# Substitutions in a nanobody designed against a viral RNA polymerase

The target was a DNA-directed RNA polymerase from a viral metagenome, possibly a single domain of it.

Target sequence: MDLHPEVKPIFRNEVNDALKQPRITMPFFTKYEFVVLMSARAQQIAEGSKPLVSLDGLRTSDPRFLDRVVRREIEQRKLPYLIRRQLPSGLSEYWSAQELELIW

Starting nanobody, numbered sequentially along the chain: QVQLQESGGGLVQAGGSLRLSCAASGNTESILALGWYRQAPGKEREFVAAISRIGKARYADSVKGRFTISRDNAKNTVYLQMNSLKPEDTAVYYCASLNLDYWGQGTQVTVSS

Predicted structure:
């Protein structure tokens, strides 16, 4: 299965209806989806967006600081992003990032 | 490359139990998760349960509370314990990898009333 790396904020009722469709893929992040989500969200924070989680225990001097912030946001299910999975049939499944489990 | 082999299917009375096994071989270090799917005659293949390499499990609503998925990392094997079986659970059960790139050949489960 080739996943389309389309990660977007959830804004519309049309997207909400797509989220109600039956899904065949597993409710786990793939590594590819995680990397795309991480990059998009880290860039937003670097551009001034506020973190959606507490930063307690994180050090700004850490070269991985933004990655650690975003990982925490994903683990706490705070990110309202849409992930599109294009199936071999040509049909698409849509998952909220909040529905997916991080498995590493 | 990864090979998946299911076993444990069979005929069982309603209310009974079965345990399916899915043994993985080959490049098993690349397997982040394994799951079970099923296909009844005339129906599309549907998700049943999945478990990650670190032990996180998820279930379809239709099997929650009756089925339990588990993993033995030393044996690269995933198990599906199916309790309180119903005739509607009758299907060919397939093991699959996370991206649905690898599938087993399937094992038949038949639940008689």
């Amino acid at each position: 299965m080739d996943l389309h790396p389309e990660v977007k904020p959830i804004f519309r009722n049309e997207v909400n209806d797509a989220l109600k469709q039956p899904r065949i893929t597993m409710p786990f992040f793939t590594k590819y989806e995680f990397v795309v989500l991480m990059s998009a969200r880290a860039q937003q924070i670097a551009e001034g967006s506020k973190p959606l989680v507490s930063l307690d225990g994180l050090r700004t001097s850490d070269p991985r600081f933004l990655d650690r912030v975003v990982r925490r946001e994903i683990e706490q299910r705070k990110l309202p992003y849409l992930i599109r999975r294009q199936l071999p049939s040509g049909l698409s499944e849509y998952w909220s990032a909040q529905e997916l489990e991080l498995i590493w | 490359q990864v090979q998946l082999q299911e076993s444990g299917g069979g005929l069982v009375q309603a209310g009974g139990s079965l345990r399916l096994s899915c043994a993985a071989s080959g490049n098993t270090e690349s397997i982040l998760a394994l799951g079970w799917y099923r296909q009844a005659p005339g129906k599309e293949r549907e998700f049943v349960a999945a478990i990650s390499r670190i032990g996180k499990a998820r279930y379809a609503d239709s099997v929650k509370g009756r089925f339990t998925i588990s993993r033995d990392n030393a044996k690269n094997t995933v198990y599906l314990q199916m309790n309180s079986l119903k005739p509607e659970d009758t299907a060919v059960y397939y093991c699959a990898s996370l991206n649905l790139d690898y599938w087993g050949q399937g094992t038949q489960v038949t639940v008689s009333s």

All structures and changes in binding described here are computational predictions rather than experimental observations.

1. The first variant changed the nanobody's leucine 32 to serine and alanine 50 to asparagine. Leu32, in CDR1, lay against the target's Lys31 and Trp104, while Ala50, in CDR2, met its Met26 and Phe28. The result was a large predicted loss, and the nanobody could not be placed reliably. Asparagine may have been too big and polar for that hydrophobic spot, but the two effects could not be separated.

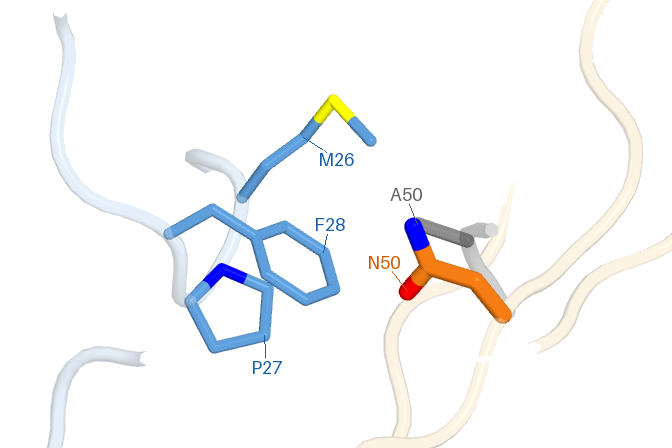
Alanine 50 to asparagine near the target's Met26, Pro27 and Phe28, with the old side chain in gray, the new one in orange and target residues in blue. Dashes in these pictures mark polar contacts in a single prediction; some don't hold up in repeat predictions, and the text doesn't count them.

2. In CDR1, leucine 34 to serine replaced a residue that only grazed the target's Met26. This was predicted to be deleterious. Ser34 kept the marginal contact, while the nanobody's Arg58 gained hydrogen bonds to the target backbone at Pro27 and Glu99, and its Leu100 reached the target's Met1. These contacts did not explain the loss. Position 34 usually faces a nanobody's core, so serine may have given the loop poorer support.

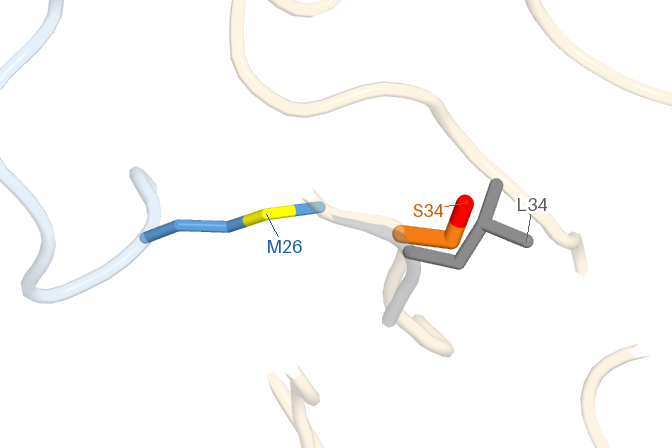
Leucine 34 to serine, with the target's Met26.

3. Serine 52 to asparagine altered a CDR2 residue that rested against the target's Phe28 and Ile103. The variant was far inferior by the score and yielded no dependable model of the complex. There was probably too little room for a larger side chain beside those hydrophobic residues.

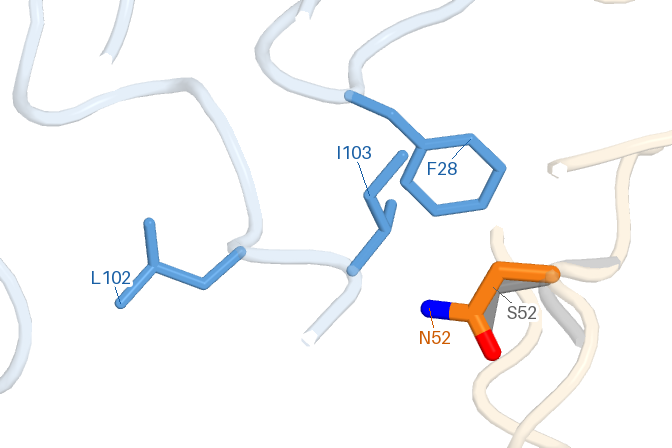
Serine 52 to asparagine beside the target's Phe28, Leu102 and Ile103.

4. Next came glycine 35 to phenylalanine, at a CDR1 position just within reach of the target's Met26. It was predicted to be strongly deleterious, with the binding mode left uncertain. The absence of a side chain here may have been what let Met26 approach the nanobody.

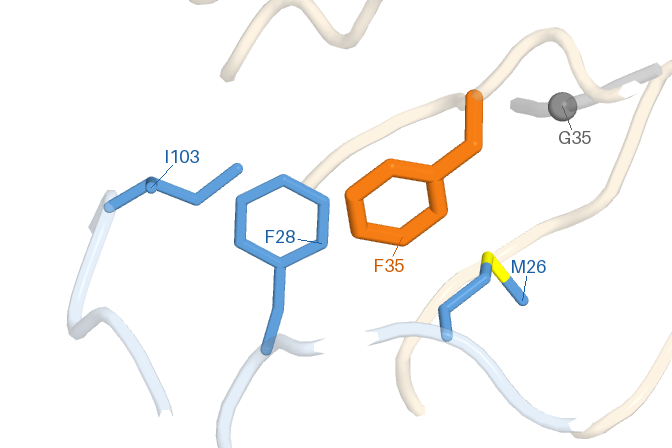
Glycine 35 to phenylalanine, with the target's Met26, Phe28 and Ile103.

5. This variant combined alanine 33 to valine in CDR1 with leucine 98 to isoleucine in CDR3. Both original residues contacted the target's Phe28, and Leu98 also met Met26. A large predicted loss followed, without a trustworthy placement. Both replacements were hydrophobic but branched close to the backbone, so either may have been the wrong shape for a close fit around Phe28.

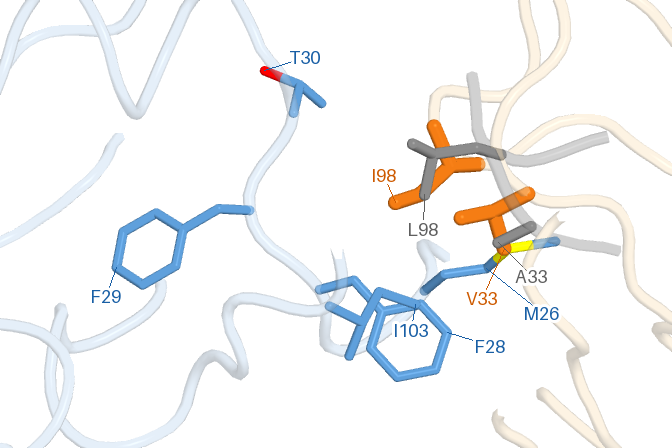
Leucine 98 to isoleucine and alanine 33 to valine near the target's Met26, Phe28 and Ile103.

6. Two CDR3 substitutions were made together, serine 97 to tryptophan and asparagine 99 to arginine. Ser97 had brushed the target's Met26, and Asn99 its Met1 and Thr30. By the score the pair was far inferior, and no convincing complex emerged. Tryptophan could have crowded Met26, although a contribution from arginine could not be excluded.

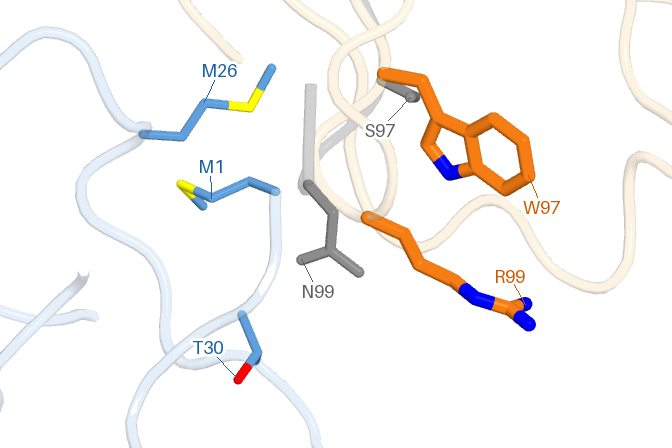
Asparagine 99 to arginine and serine 97 to tryptophan, overlaid on the earlier design's pose, with the target's Met1, Met26 and Thr30.

7. Leucine 98 to valine shortened the CDR3 side chain lying against the target's Met26 and Phe28. This gave a predicted loss. Val98 still touched both, but the nanobody's Ser52 lost the target's Phe28 and its Leu100 lost Thr25. In exchange, its Leu32 reached the target's Ile103 and its Arg58 hydrogen-bonded to the backbone of Glu99. The rearrangement suggested that leucine's extra reach helped seat the surrounding interface.

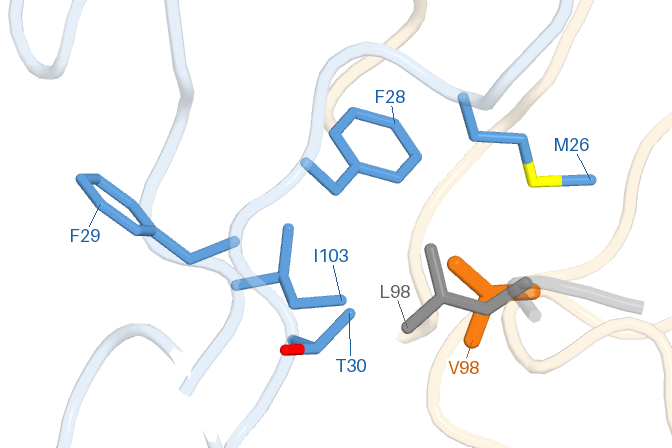
Leucine 98 to valine among the target's Met26, Phe28, Thr30 and Ile103.

8. Lysine 56 to tyrosine replaced a CDR2 residue that lay along the target's Glu101 and formed a salt bridge with it. The substitution was predicted to be highly deleterious, and the nanobody's position became uncertain. Uncharged tyrosine could not have kept the salt bridge, which was the likeliest cause.

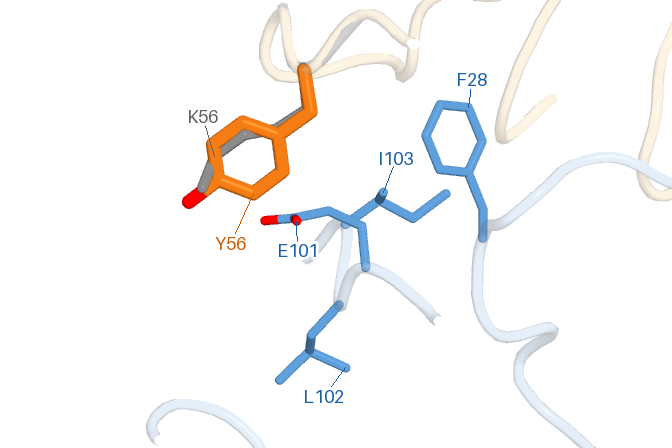
Lysine 56 to tyrosine, overlaid on the earlier design's pose, near the target's Phe28, Glu101 and Ile103.

9. Leucine 32 to asparagine was made alone, at the CDR1 position touching the target's Lys31 and Trp104. It produced a predicted gain, and this variant replaced the starting design as the current lead. Asn32 stayed against Trp104 but left Lys31, and the nanobody's Leu100 picked up the target's Met1. The contacts offered no clear cause, though a polar residue may have suited this site near the target's C-terminus.

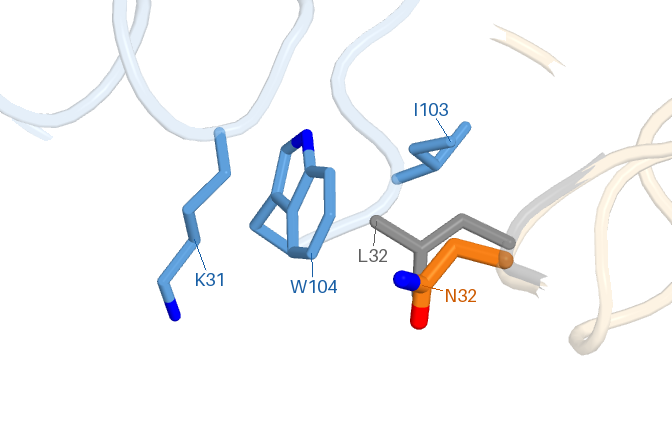
Leucine 32 to asparagine, with the target's Lys31, Ile103 and Trp104.

10. With Asn32 in place, serine 97 to methionine lengthened a CDR3 residue that made only glancing contact with the target's Met26. The variant was far inferior to the current lead by the score and could not be positioned with any certainty. Together with the earlier tryptophan variant, this suggested that position 97 had little space to fill.

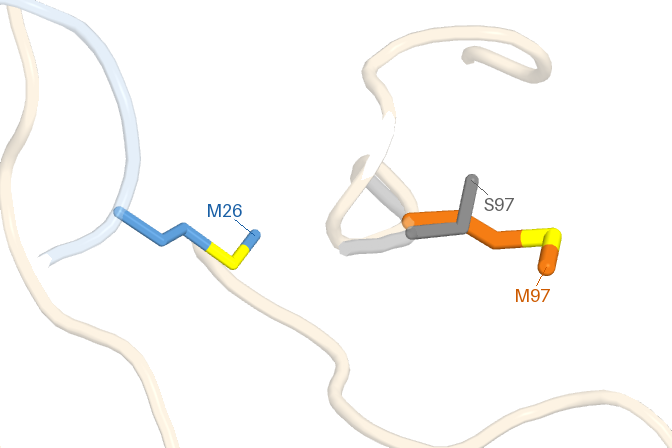
Serine 97 to methionine beside the target's Met26.

11. Isoleucine 51 to valine trimmed a CDR2 residue at the fringe of the target's Phe28. It was predicted to be neutral and was not carried forward. Val51 remained just as peripheral, and the nanobody's framework Tyr37 added a contact with the target's Met26. The missing methyl group apparently mattered little to the interface.

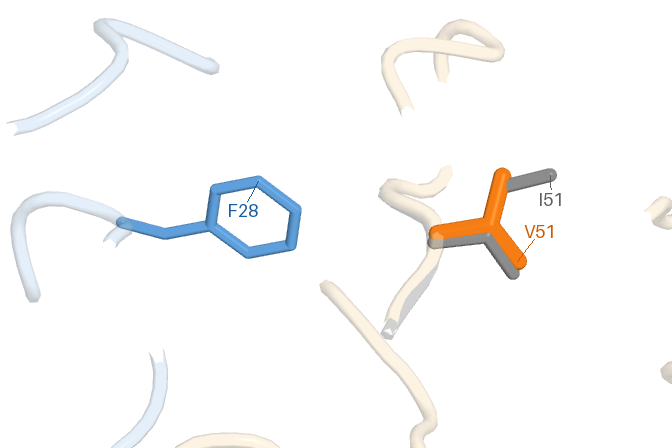
Isoleucine 51 to valine, with the target's Phe28.

12. Leucine 34 to valine in CDR1 was paired with asparagine 99 to tyrosine in CDR3. In the current lead, Leu34 skimmed the target's Met26, and Asn99 lightly touched its Met1, Leu3 and Thr30. The combination was predicted to be beneficial, and both substitutions were kept. Tyr99 settled against Thr30 and hydrogen-bonded to the target backbone at Lys31, while the nanobody's Tyr37 gained Met26. Val34 stayed marginal but, unlike serine, preserved the hydrophobic character of that position. Tyrosine's ring and hydroxyl offered a plausible explanation, but neither substitution was tested alone.

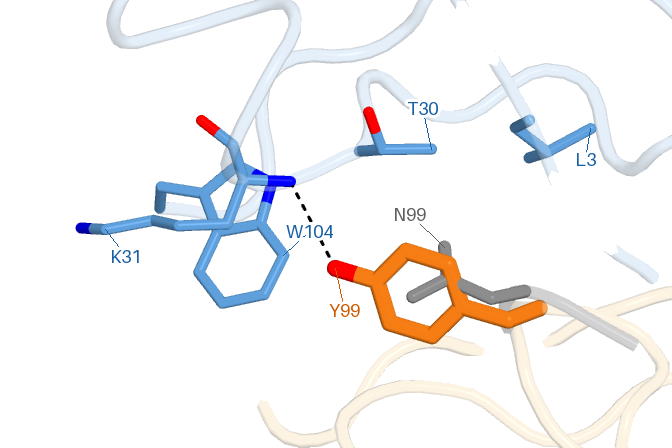
Asparagine 99 to tyrosine near the target's Leu3, Thr30, Lys31 and Trp104.

13. Asparagine 32 to arginine changed the CDR1 residue now resting on the target's Trp104. The variant was superior by the score and became the current lead. Arg32 contacted both Ile103 and Trp104 and hydrogen-bonded to the Ile103 backbone, while the nanobody's Arg58 regained the salt bridge to the target's Glu101 seen in the starting design. Arginine probably suited the site because its long stem could lie along hydrophobic side chains while it donated a hydrogen bond.

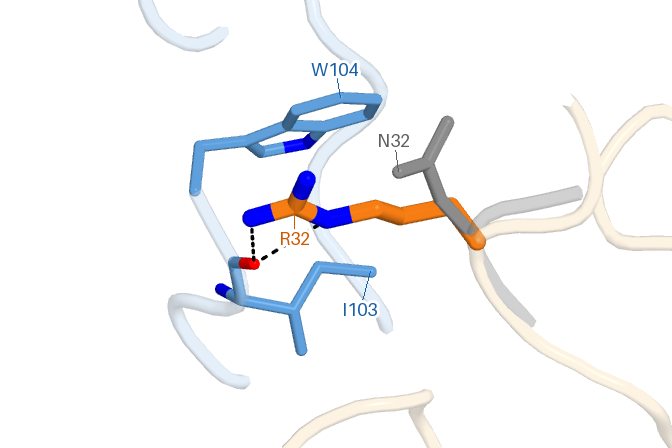
Asparagine 32 to arginine beside the target's Ile103 and Trp104.

14. Alanine 50 to serine added a hydroxyl to the CDR2 residue facing the target's Met26 and Phe28. The outcome was a large predicted loss. Ser50 kept both contacts and the nanobody's Ser52 touched Phe28 again, but its Arg32 and Ile54 both lost the target's Ile103, and the Arg32 hydrogen bond went too. A polar group in this hydrophobic spot may have shifted the nanobody, consistent with the earlier variant containing Asn50.

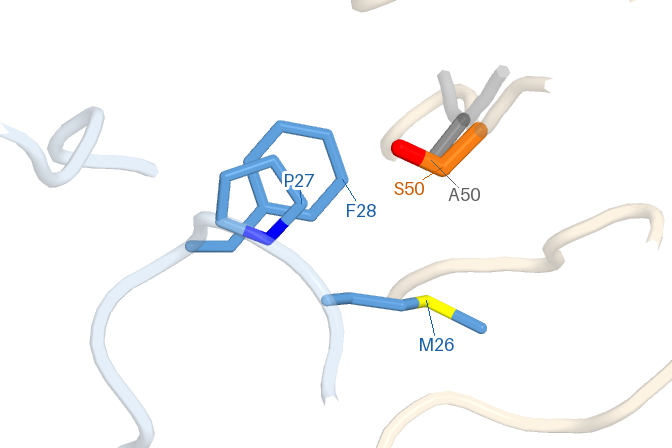
Alanine 50 to serine, with the target's Met26, Pro27 and Phe28.

15. Glycine 35 to glutamine in CDR1 was combined with leucine 98 to aspartate in CDR3. Gly35 just reached the target's Met26, whereas Leu98 by now contacted its Met26, Phe28, Ile103 and Trp104. This was predicted to be severely deleterious, and no reliable binding mode was found. Either a charge in that hydrophobic cluster or a side chain in the space left by glycine could have been responsible.

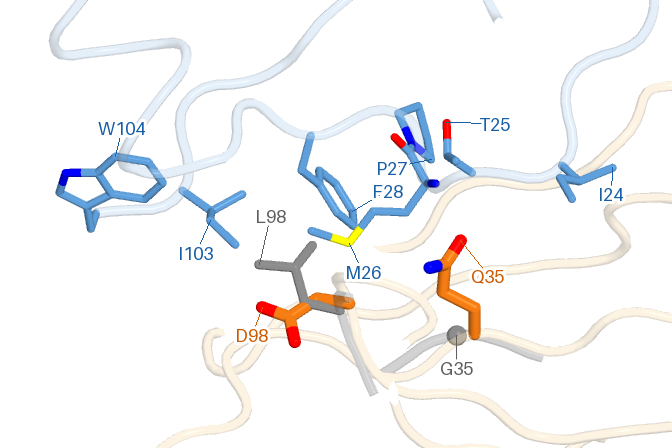
Leucine 98 to aspartate and glycine 35 to glutamine near the target's Ile24 to Phe28, Ile103 and Trp104.

16. Valine 34 to tryptophan in CDR1 came with serine 52 to isoleucine in CDR2. Val34 sat at the edge of the target's Met26, and Ser52 against its Ile103. The variant fell far below the current lead by the score, leaving the complex poorly defined. Both substitutions added bulk, which may have disturbed the nanobody's core at position 34, the interface at position 52, or both.

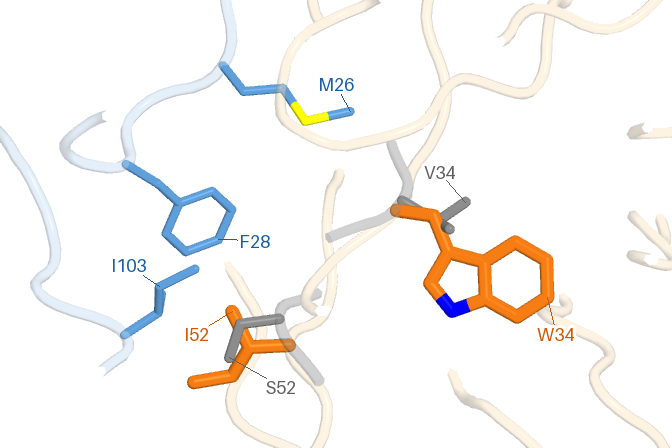
Serine 52 to isoleucine and valine 34 to tryptophan, with the target's Met26, Phe28 and Ile103.

The best design overall was variant 13, which differed from the start by leucine 32 to arginine, leucine 34 to valine and asparagine 99 to tyrosine. It represented a large predicted gain over the start, and its interface was modelled with confidence, although the Tyr99 hydrogen bond did not appear in the final model.

Final sequence: QVQLQESGGGLVQAGGSLRLSCAASGNTESIRAVGWYRQAPGKEREFVAAISRIGKARYADSVKGRFTISRDNAKNTVYLQMNSLKPEDTAVYYCASLYLDYWGQGTQVTVSS

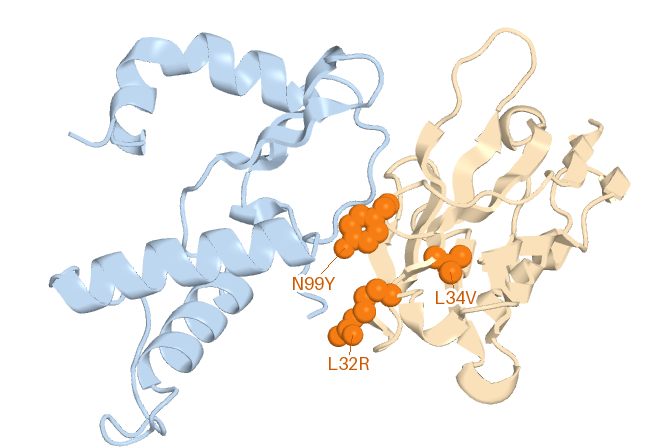
The final complex, with the target in pale blue, the nanobody in pale orange and side chains differing from the start as orange spheres.

The predictions favored a close hydrophobic fit around the target's Met26 and Phe28, supplied by the nanobody's Leu98, Ala33 and Ala50, with small residues retained at Gly35, Ser52 and Ser97. Along the same target loop, the nanobody's Tyr37 hydrogen-bonded to the Ile24 backbone, its Phe47 met Pro27, its Leu100 met Thr25 and its Tyr99 met Thr30.

At the target's C-terminal end, they favored positive charge facing Glu101, from the nanobody's Lys56 and Arg58, the latter also bonding to the target backbone at Pro27 and Glu99. The target's Ile103 and Trp104 were best served by a long hydrogen-bond donor, the nanobody's Arg32, with its Ile54 also against Ile103. On the nanobody, the predictions argued against added bulk at positions 35, 52 and 97, polarity at 34 and 50, a shorter side chain at 98, and loss of the charge at 56.